Shaping a minibinder against a Streptomyces phosphopantetheine-binding protein

A serine sits at the tip of a helix in this Streptomyces phosphopantetheine-binding protein, offering both its hydroxyl and its backbone for hydrogen bonds. Beside it lies a hydrophobic patch with glutamates along one edge. This was the target site for a 94-residue minibinder. All structures here were computed, and the effect of each sequence change was inferred from those predictions rather than measured.

Target sequence: MPLNSARFELTQVRADILSLLGEHIPVQEGVPDDEDLSARGLTSMAIVALIYSIEDHFEVEIPESQMQLRNFLTVKGITEIVLANQR

Starting binder: SEEEEEEEELLAFARWLFRDFKAQVADKLEKIRRKSPRAYRRIEARIDELEELMKKVTNRKDLRKFMRELEKIYQRIKRLASGDYFEDEDEEYN

This is the structural model for those sequences.
Amino acid sequence: MPLNSARFELTQVRADILSLLGEHIPVQEGVPDDEDLSARGLTSMAIVALIYSIEDHFEVEIPESQMQLRNFLTVKGITEIVLANQR
Amino acid sequence: SEEEEEEEELLAFARWLFRDFKAQVADKLEKIRRKSPRAYRRIEARIDELEELMKKVTNRKDLRKFMRELEKIYQRIKRLASGDYFEDEDEEYN
């Protein structure tokens, strides 16, 4: 079976996003879904790297309509992007 | 329209990335300025070029090109601030 047929569920997507975020900011104590990640030190260059990591890890292409700052400043926003684009 | 909203959001995102990038590298730029005013001027010129590229962002391809160029200049700033590759960054084209 092709790996591109694998679907990630909400819980797994969130867990993977936290793992990717951990390369850039502290996540050990948990991150509320709606917390502003810039308050934890997520910078513009980290967001650039994160976009590439998300697209590579989940095998998705983030569309123009979702390239909005607010989508990348919370775990909820990033999770919703991934879930919307796995199809 | 949906297309106008997408273009406005892409430009807003690019503007935020650029503004935050400048804040993020401010200390490194100051270090470069003290060590080599010439290298600093070259970096400043490249940042100005990036600002113009940012203003032209209207689609995903434009945004990704801007992001790639932003990453390139970020890496160059880090190298110059550390003192590495100073001679390679001082090419005499201007």

The binder met the target with two helices. On its first helix, F13 nestled among target I47, I51, M67, Q68, L69 and F72, while W16, L17 and D20 gathered around the serine, target S44. On its third helix, R60 and R64 paired with target glutamates, M67 lay against target V48, I51 and Y52, and L70, E71 and Y74 surrounded target M45. Both chains had a methionine at position 67. Each round made replacements in the working design, the best binder so far.

Round 1 tried W16Y+L17M+M67S, which was predicted to bind worse. The smaller ring at binder position 16 lost target I47, position 17 lost its backbone hydrogen bond to target S44, and serine at 67 reached only target V48. Thinner hydrophobic coverage was a likely cause, though no single replacement could be blamed.

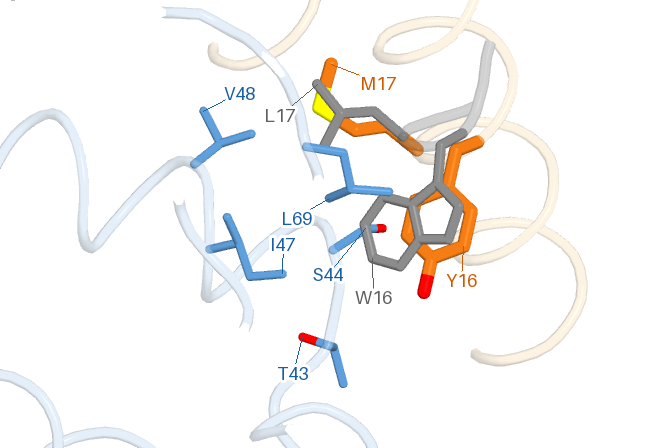
W16Y and L17M near target S44, I47, V48 and L69, with old side chains in gray, new ones in orange and target residues in blue. Dashes in these pictures mark polar contacts in a single prediction; a bond that most other predictions lack is treated as absent in the text.

In round 2, F13E+Q24S also weakened predicted binding. Glutamate at binder position 13 only grazed the pocket the phenylalanine had filled, serine at 24 lost the hydrogen bond to target T43, and the binder shifted. Burying a charge among hydrophobic side chains is costly, which may explain the movement.

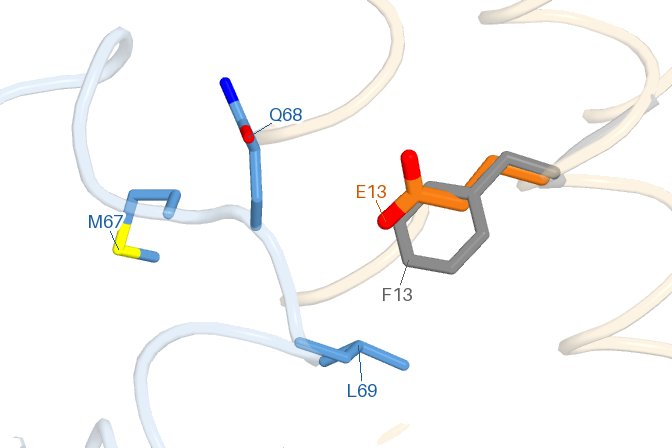
F13E with target M67, Q68 and L69, the old binder laid onto the new pose.

Round 3, E9R+W16K+Y74K, was predicted to bind far worse. Binder E9 had rested on target Q68, W16 on target S44, I47 and L69, and Y74 on target M45. The variant could not be placed reliably, but trading two broad aromatic surfaces for flexible, charged lysines plausibly removed useful packing.

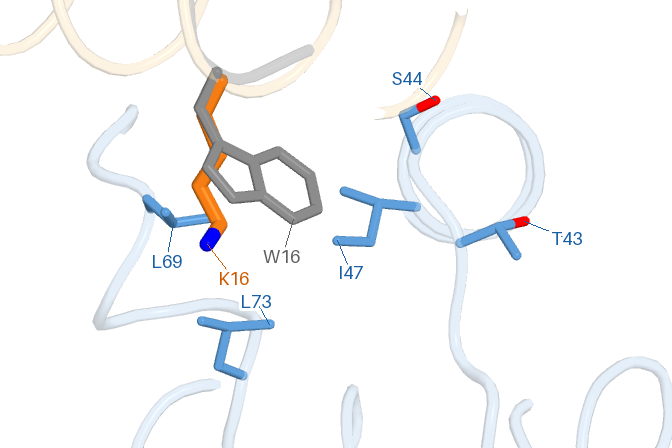
W16K laid onto the earlier pose, beside target S44, I47 and L69.

With D20Q+Q24E in round 4, predicted binding fell sharply. Binder D20 had hydrogen-bonded to both the side chain and backbone of target S44, and Q24 to target T43. The new residues still touched those partners but made none of these bonds. A short carboxylate suits the exposed backbone at the start of a helix, and a longer, neutral glutamine may have been a poor substitute.

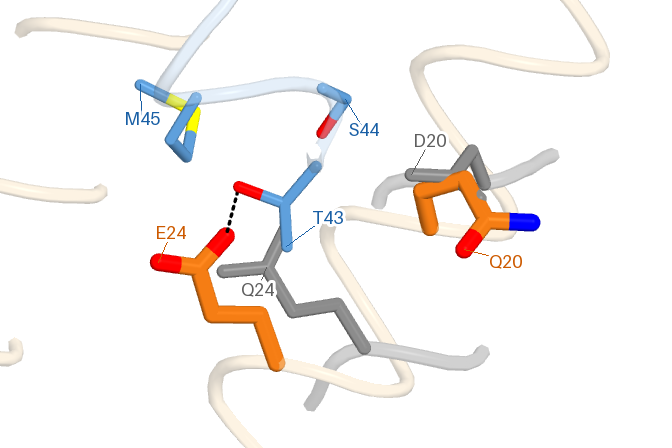
D20Q and Q24E beside target T43, S44 and M45.

Round 5 introduced L17Y+Q24F+L70Y and was predicted to bind much worse. Binder L17 had sat against target S44 and V48, while Q24 and L70 flanked target M45. No dependable arrangement emerged for the variant, so crowding by three aromatic rings remained only a possible explanation.

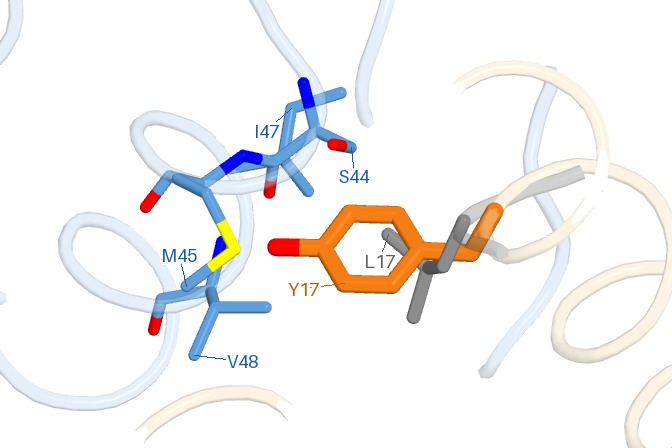
L17Y laid onto the earlier pose, with target S44, M45, I47 and V48.

L17H+Y74I, in round 6, likewise gave far worse predicted binding. It put a polar ring where binder L17 had met target V48, and shortened the side chain facing target M45. Either might have spoiled the fit, but the modelled complex was too uncertain to tell.

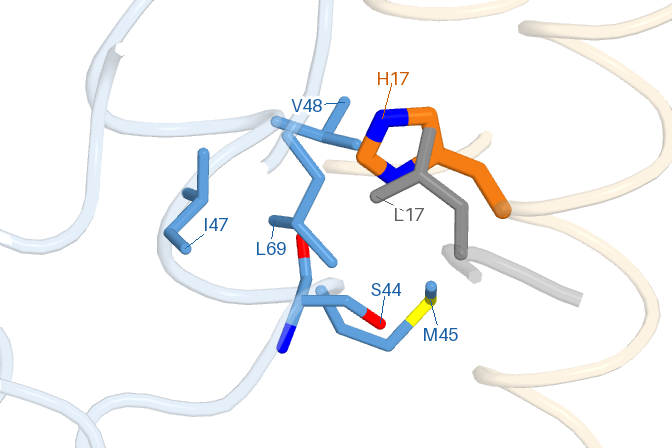
L17H near target S44, I47 and V48.

Round 7 paired Q24E+L63F, and the result was predicted to bind better. Binder E24 stayed against target T43 and M45 without the old hydrogen bond, while F63 took over the leucine's contact with target M67. Aromatic rings pack well against methionine, a possible source of the gain. Since Q24E was tolerated here, D20Q became the likelier cause of the loss in round 4. Both new residues entered the working design.

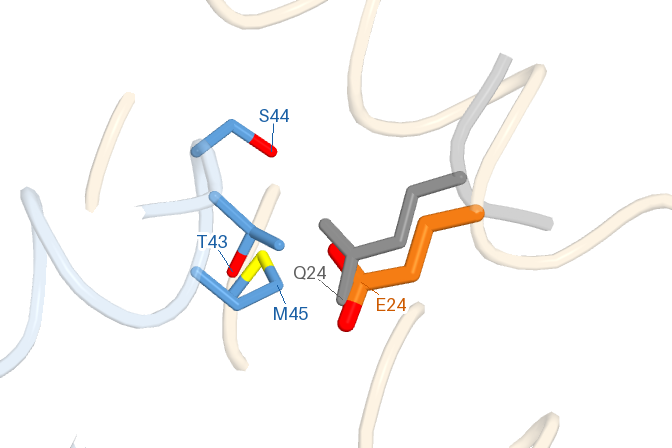
Q24E alongside target T43, S44 and M45.

In round 8, F13H+R68H+E71M was predicted to bind far worse. Binder F13 had occupied the hydrophobic pocket, R68 had brushed target Y52, and E71 had leaned on target M45. The variant had no trustworthy placement. Histidine kept a ring at position 13, but perhaps one too small and polar for that pocket.

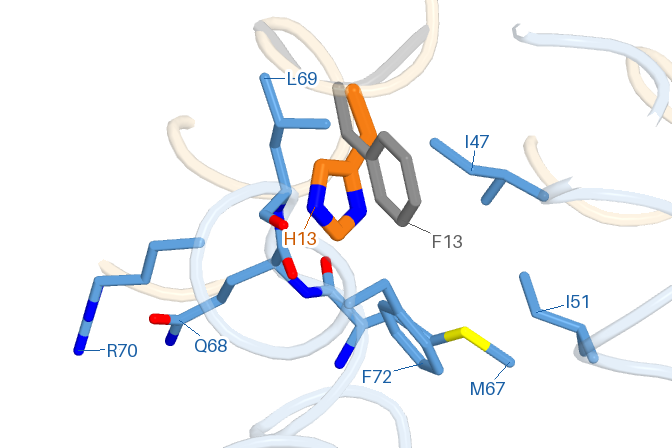
F13H laid onto the earlier pose, among target I47, I51, M67, L69 and F72.

Round 9 brought F13L+R64V+M67W and another large drop in predicted binding. The replacements shrank the binder's pocket residue, removed the arginine that bonded to target E55 and the backbone of target I62, and added bulk opposite target V48, I51 and Y52. Without a reliable structure, these effects could not be separated.

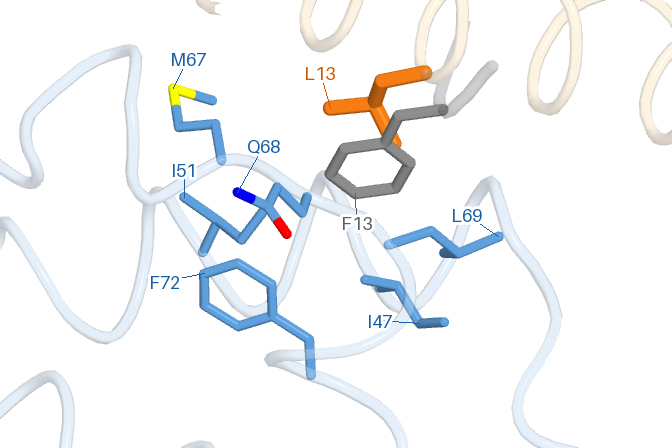
F13L among target I47, I51, M67, L69 and F72.

Round 10, E6N+E24D+L80V, improved predicted binding. Binder N6 kept its contact with target S65 while shedding a negative charge near target E64, which may have relieved repulsion. The shorter D24 only skimmed target T43 and M45, and position 80 had no consistent contact before or after. Binder R60 also gained a hydrogen bond to the backbone of target I62. All three replacements were carried forward, their individual shares unknown.

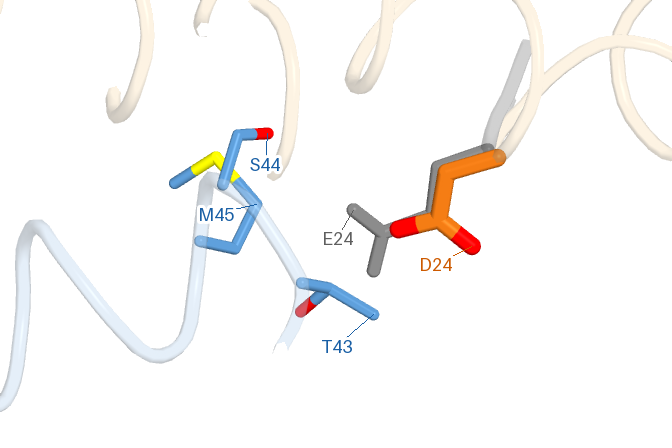
E24D next to target T43, S44 and M45.

For round 11, L17T+D20N+M67F was predicted to bind worse. Binder T17 kept a backbone hydrogen bond to target S44 but lost the leucine's packing, and N20 lost the aspartate's hydrogen bonds to that serine. Binder F67 picked up target M45 and A49 while giving up I51. The looser hold around the serine may have outweighed anything the ring added.

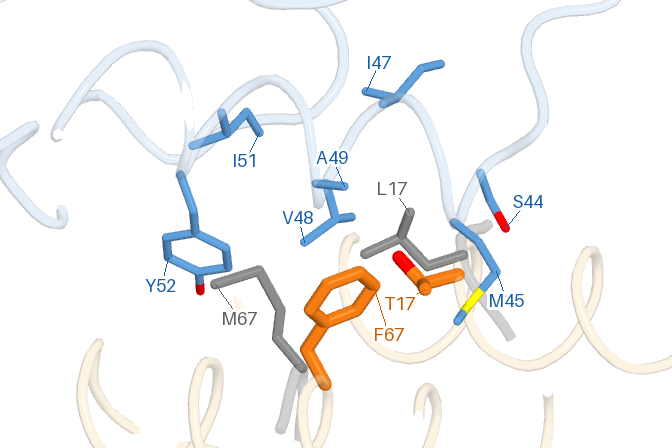
M67F and L17T with target S44, M45, V48, A49, I51 and Y52.

N59K+M67V lowered predicted binding in round 12. Lysine in the binder's loop made fuller contact with target E64 than asparagine had, but valine at 67 kept only target V48, losing I51 and Y52. Like serine earlier, it was probably too short to span the patch.

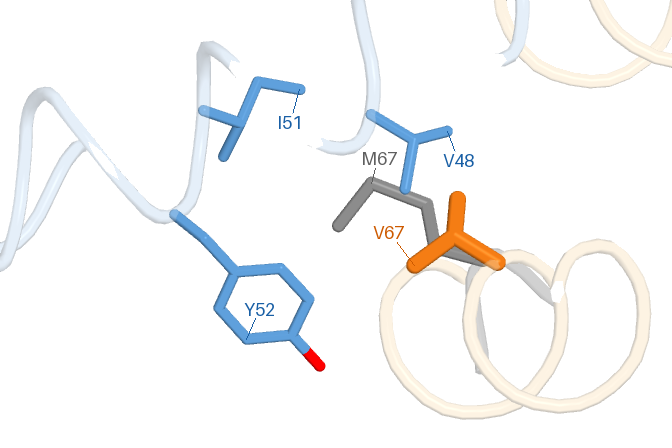
Binder M67V opposite target V48, I51 and Y52.

Round 13 tested N59T alone, and predicted binding was essentially unchanged. Both side chains made only glancing contact with target E64, suggesting that this loop position contributed little. The working design kept N59.

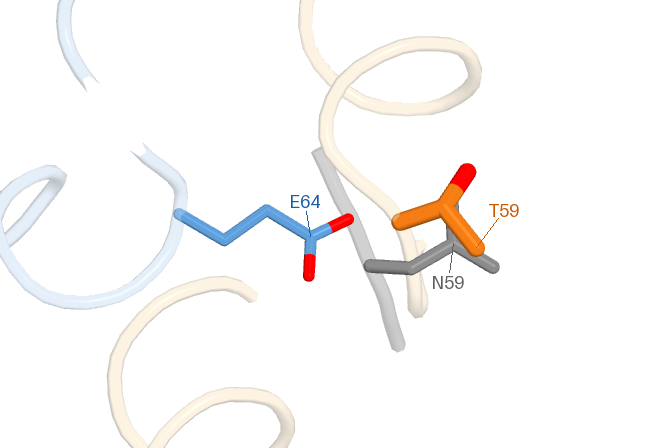
N59T near target E64.

In round 14, F63Y was predicted to bind far worse. Either ring rested on target M67, so the contacts did not explain the drop. One possibility was that tyrosine's added hydroxyl landed in a hydrophobic space without a hydrogen-bonding partner.

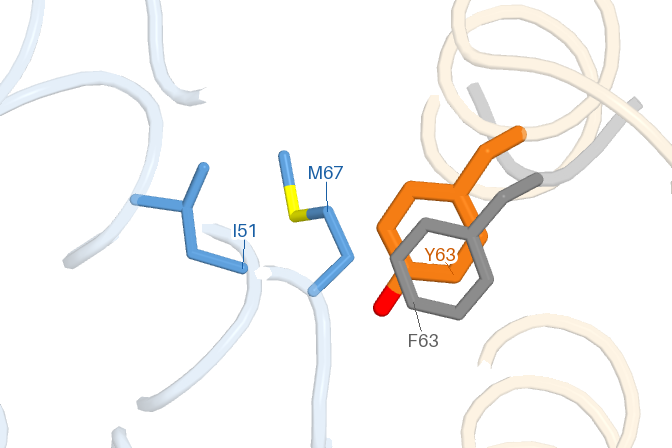
F63Y beside target I51 and M67.

Round 15 combined T58H+M67E+R68W, with worse predicted binding. Binder positions 58 and 68 stayed at the fringe, near target E64 and Y52 respectively. Glutamate at 67 held on to target V48 but lost I51 and Y52, the likeliest source of harm. A new salt bridge from binder R60 to target E55 apparently did not compensate.

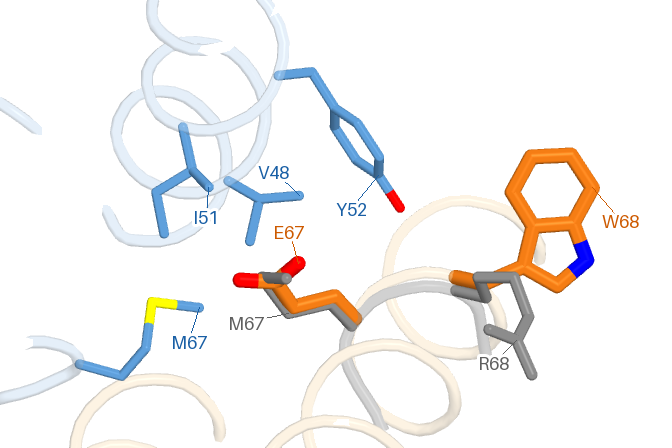
Binder M67E and R68W with target V48, I51 and Y52.

E71H, in round 16, was also predicted to bind worse. Histidine touched target M45 just as glutamate had, leaving no clear explanation in the contacts. A rigid ring may have fitted that edge less comfortably than a flexible chain.

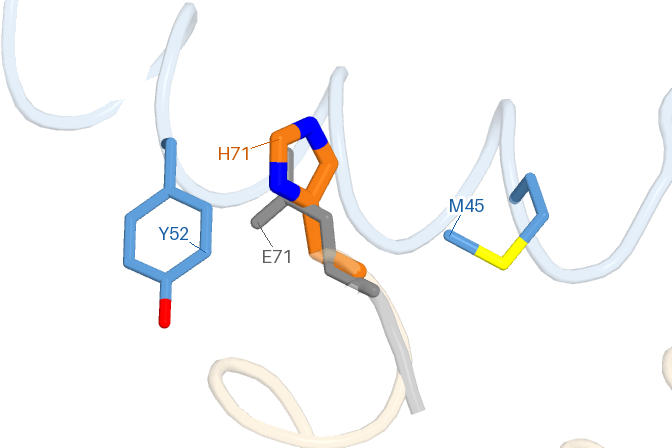
E71H near target M45 and Y52.

Round 17 made the single replacement R60L, which was predicted to bind better. Arginine had formed a salt bridge with target E61 and a hydrogen bond to the backbone of target I62. Leucine instead settled against target P63, E64 and M67, with a backbone hydrogen bond to E64, while binder R64 took up the bond to I62. Extending the hydrophobic cover around target M67 seemed worth more than the salt bridge, perhaps because water competes for charged groups. L60 joined the working design.

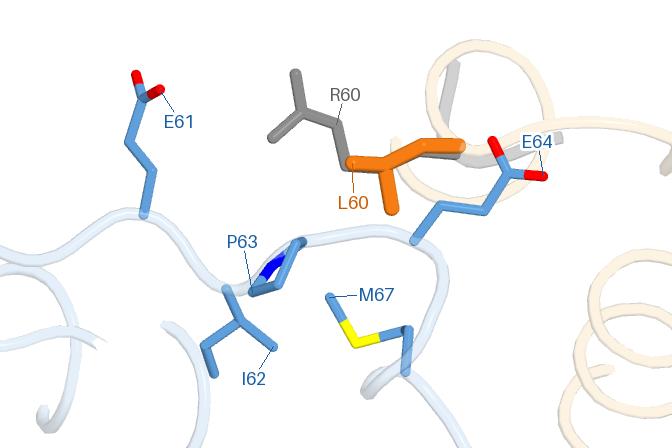
R60L with target E61, I62, P63, E64 and M67.

With F21M+Q75N in round 18, predicted binding stayed about level. Binder position 21 kept its backbone hydrogen bond to target S44, which need not depend on the side chain, and position 75 had no lasting contact in either form. Neither replacement was adopted.

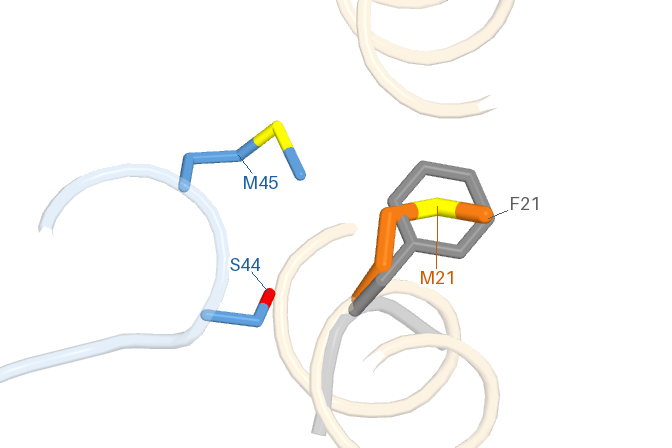
F21M beside target S44 and M45.

Round 19, N6L+F13A+D20E, was predicted to bind much worse. Binder L6 lost target S65, A13 no longer engaged the pocket, and E20 merely brushed target S44 and M45, without the aspartate's hydrogen bonds. The binder shifted, probably because its holds on the pocket and the serine were weakened together.

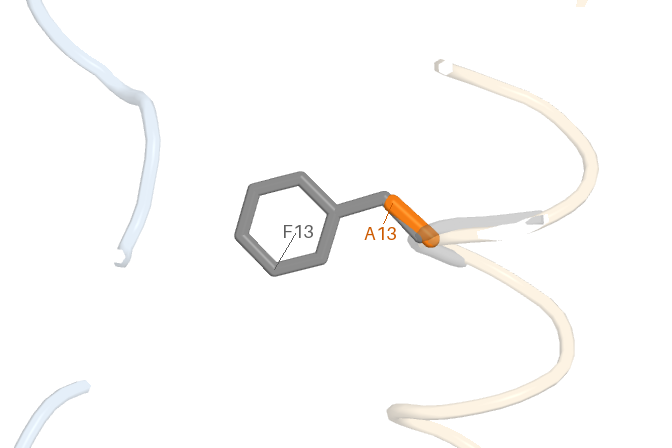
F13A with the old binder laid onto the new pose and no target residue near enough to draw.

The best design overall was the one from round 17. It carried E6N+Q24D+R60L+L63F+L80V relative to the start and was predicted to bind far better, with a confidently modelled interface.

Final binder: SEEEENEEELLAFARWLFRDFKADVADKLEKIRRKSPRAYRRIEARIDELEELMKKVTNLKDFRKFMRELEKIYQRIKRVASGDYFEDEDEEYN

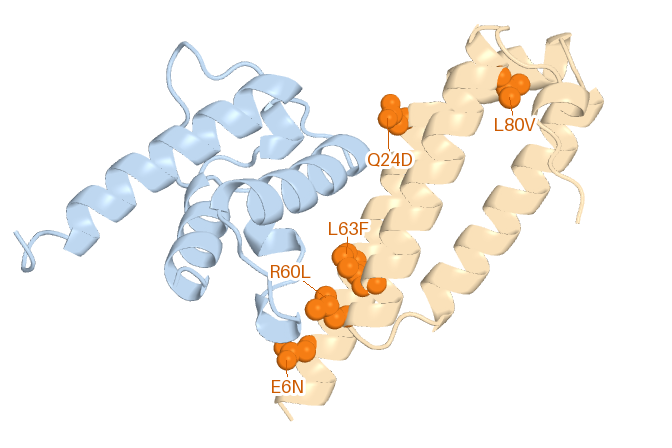
The whole final complex, with the target in pale blue, the binder in pale orange and side chains that differ from the start as orange spheres.

For this target, the predictions favored two anchors on the binder's first helix: phenylalanine at 13 in the pocket lined by target I47, I51, M67, L69 and F72, and aspartate at 20 hydrogen-bonded to target S44, with binder W16 and L17 packed between them. Every variant that altered these positions fared worse, although each also carried other replacements. On the third helix, they favored leucine at 60 and phenylalanine at 63 against target M67, and a long, flexible methionine at 67 across target V48 and I51. The best design also kept R64 paired with target E55, E9 with target R70, and L70, E71 and Y74 around target M45.

Binder positions 21, 24 and 59 appeared more forgiving, and a neutral residue at 6 may suit the nearby target E64. The predictions argued against small or polar residues at binder positions 13 and 67, and against even close relatives of aspartate at 20. The most direct warnings, each from a single replacement, were against histidine at 71 and especially tyrosine at 63.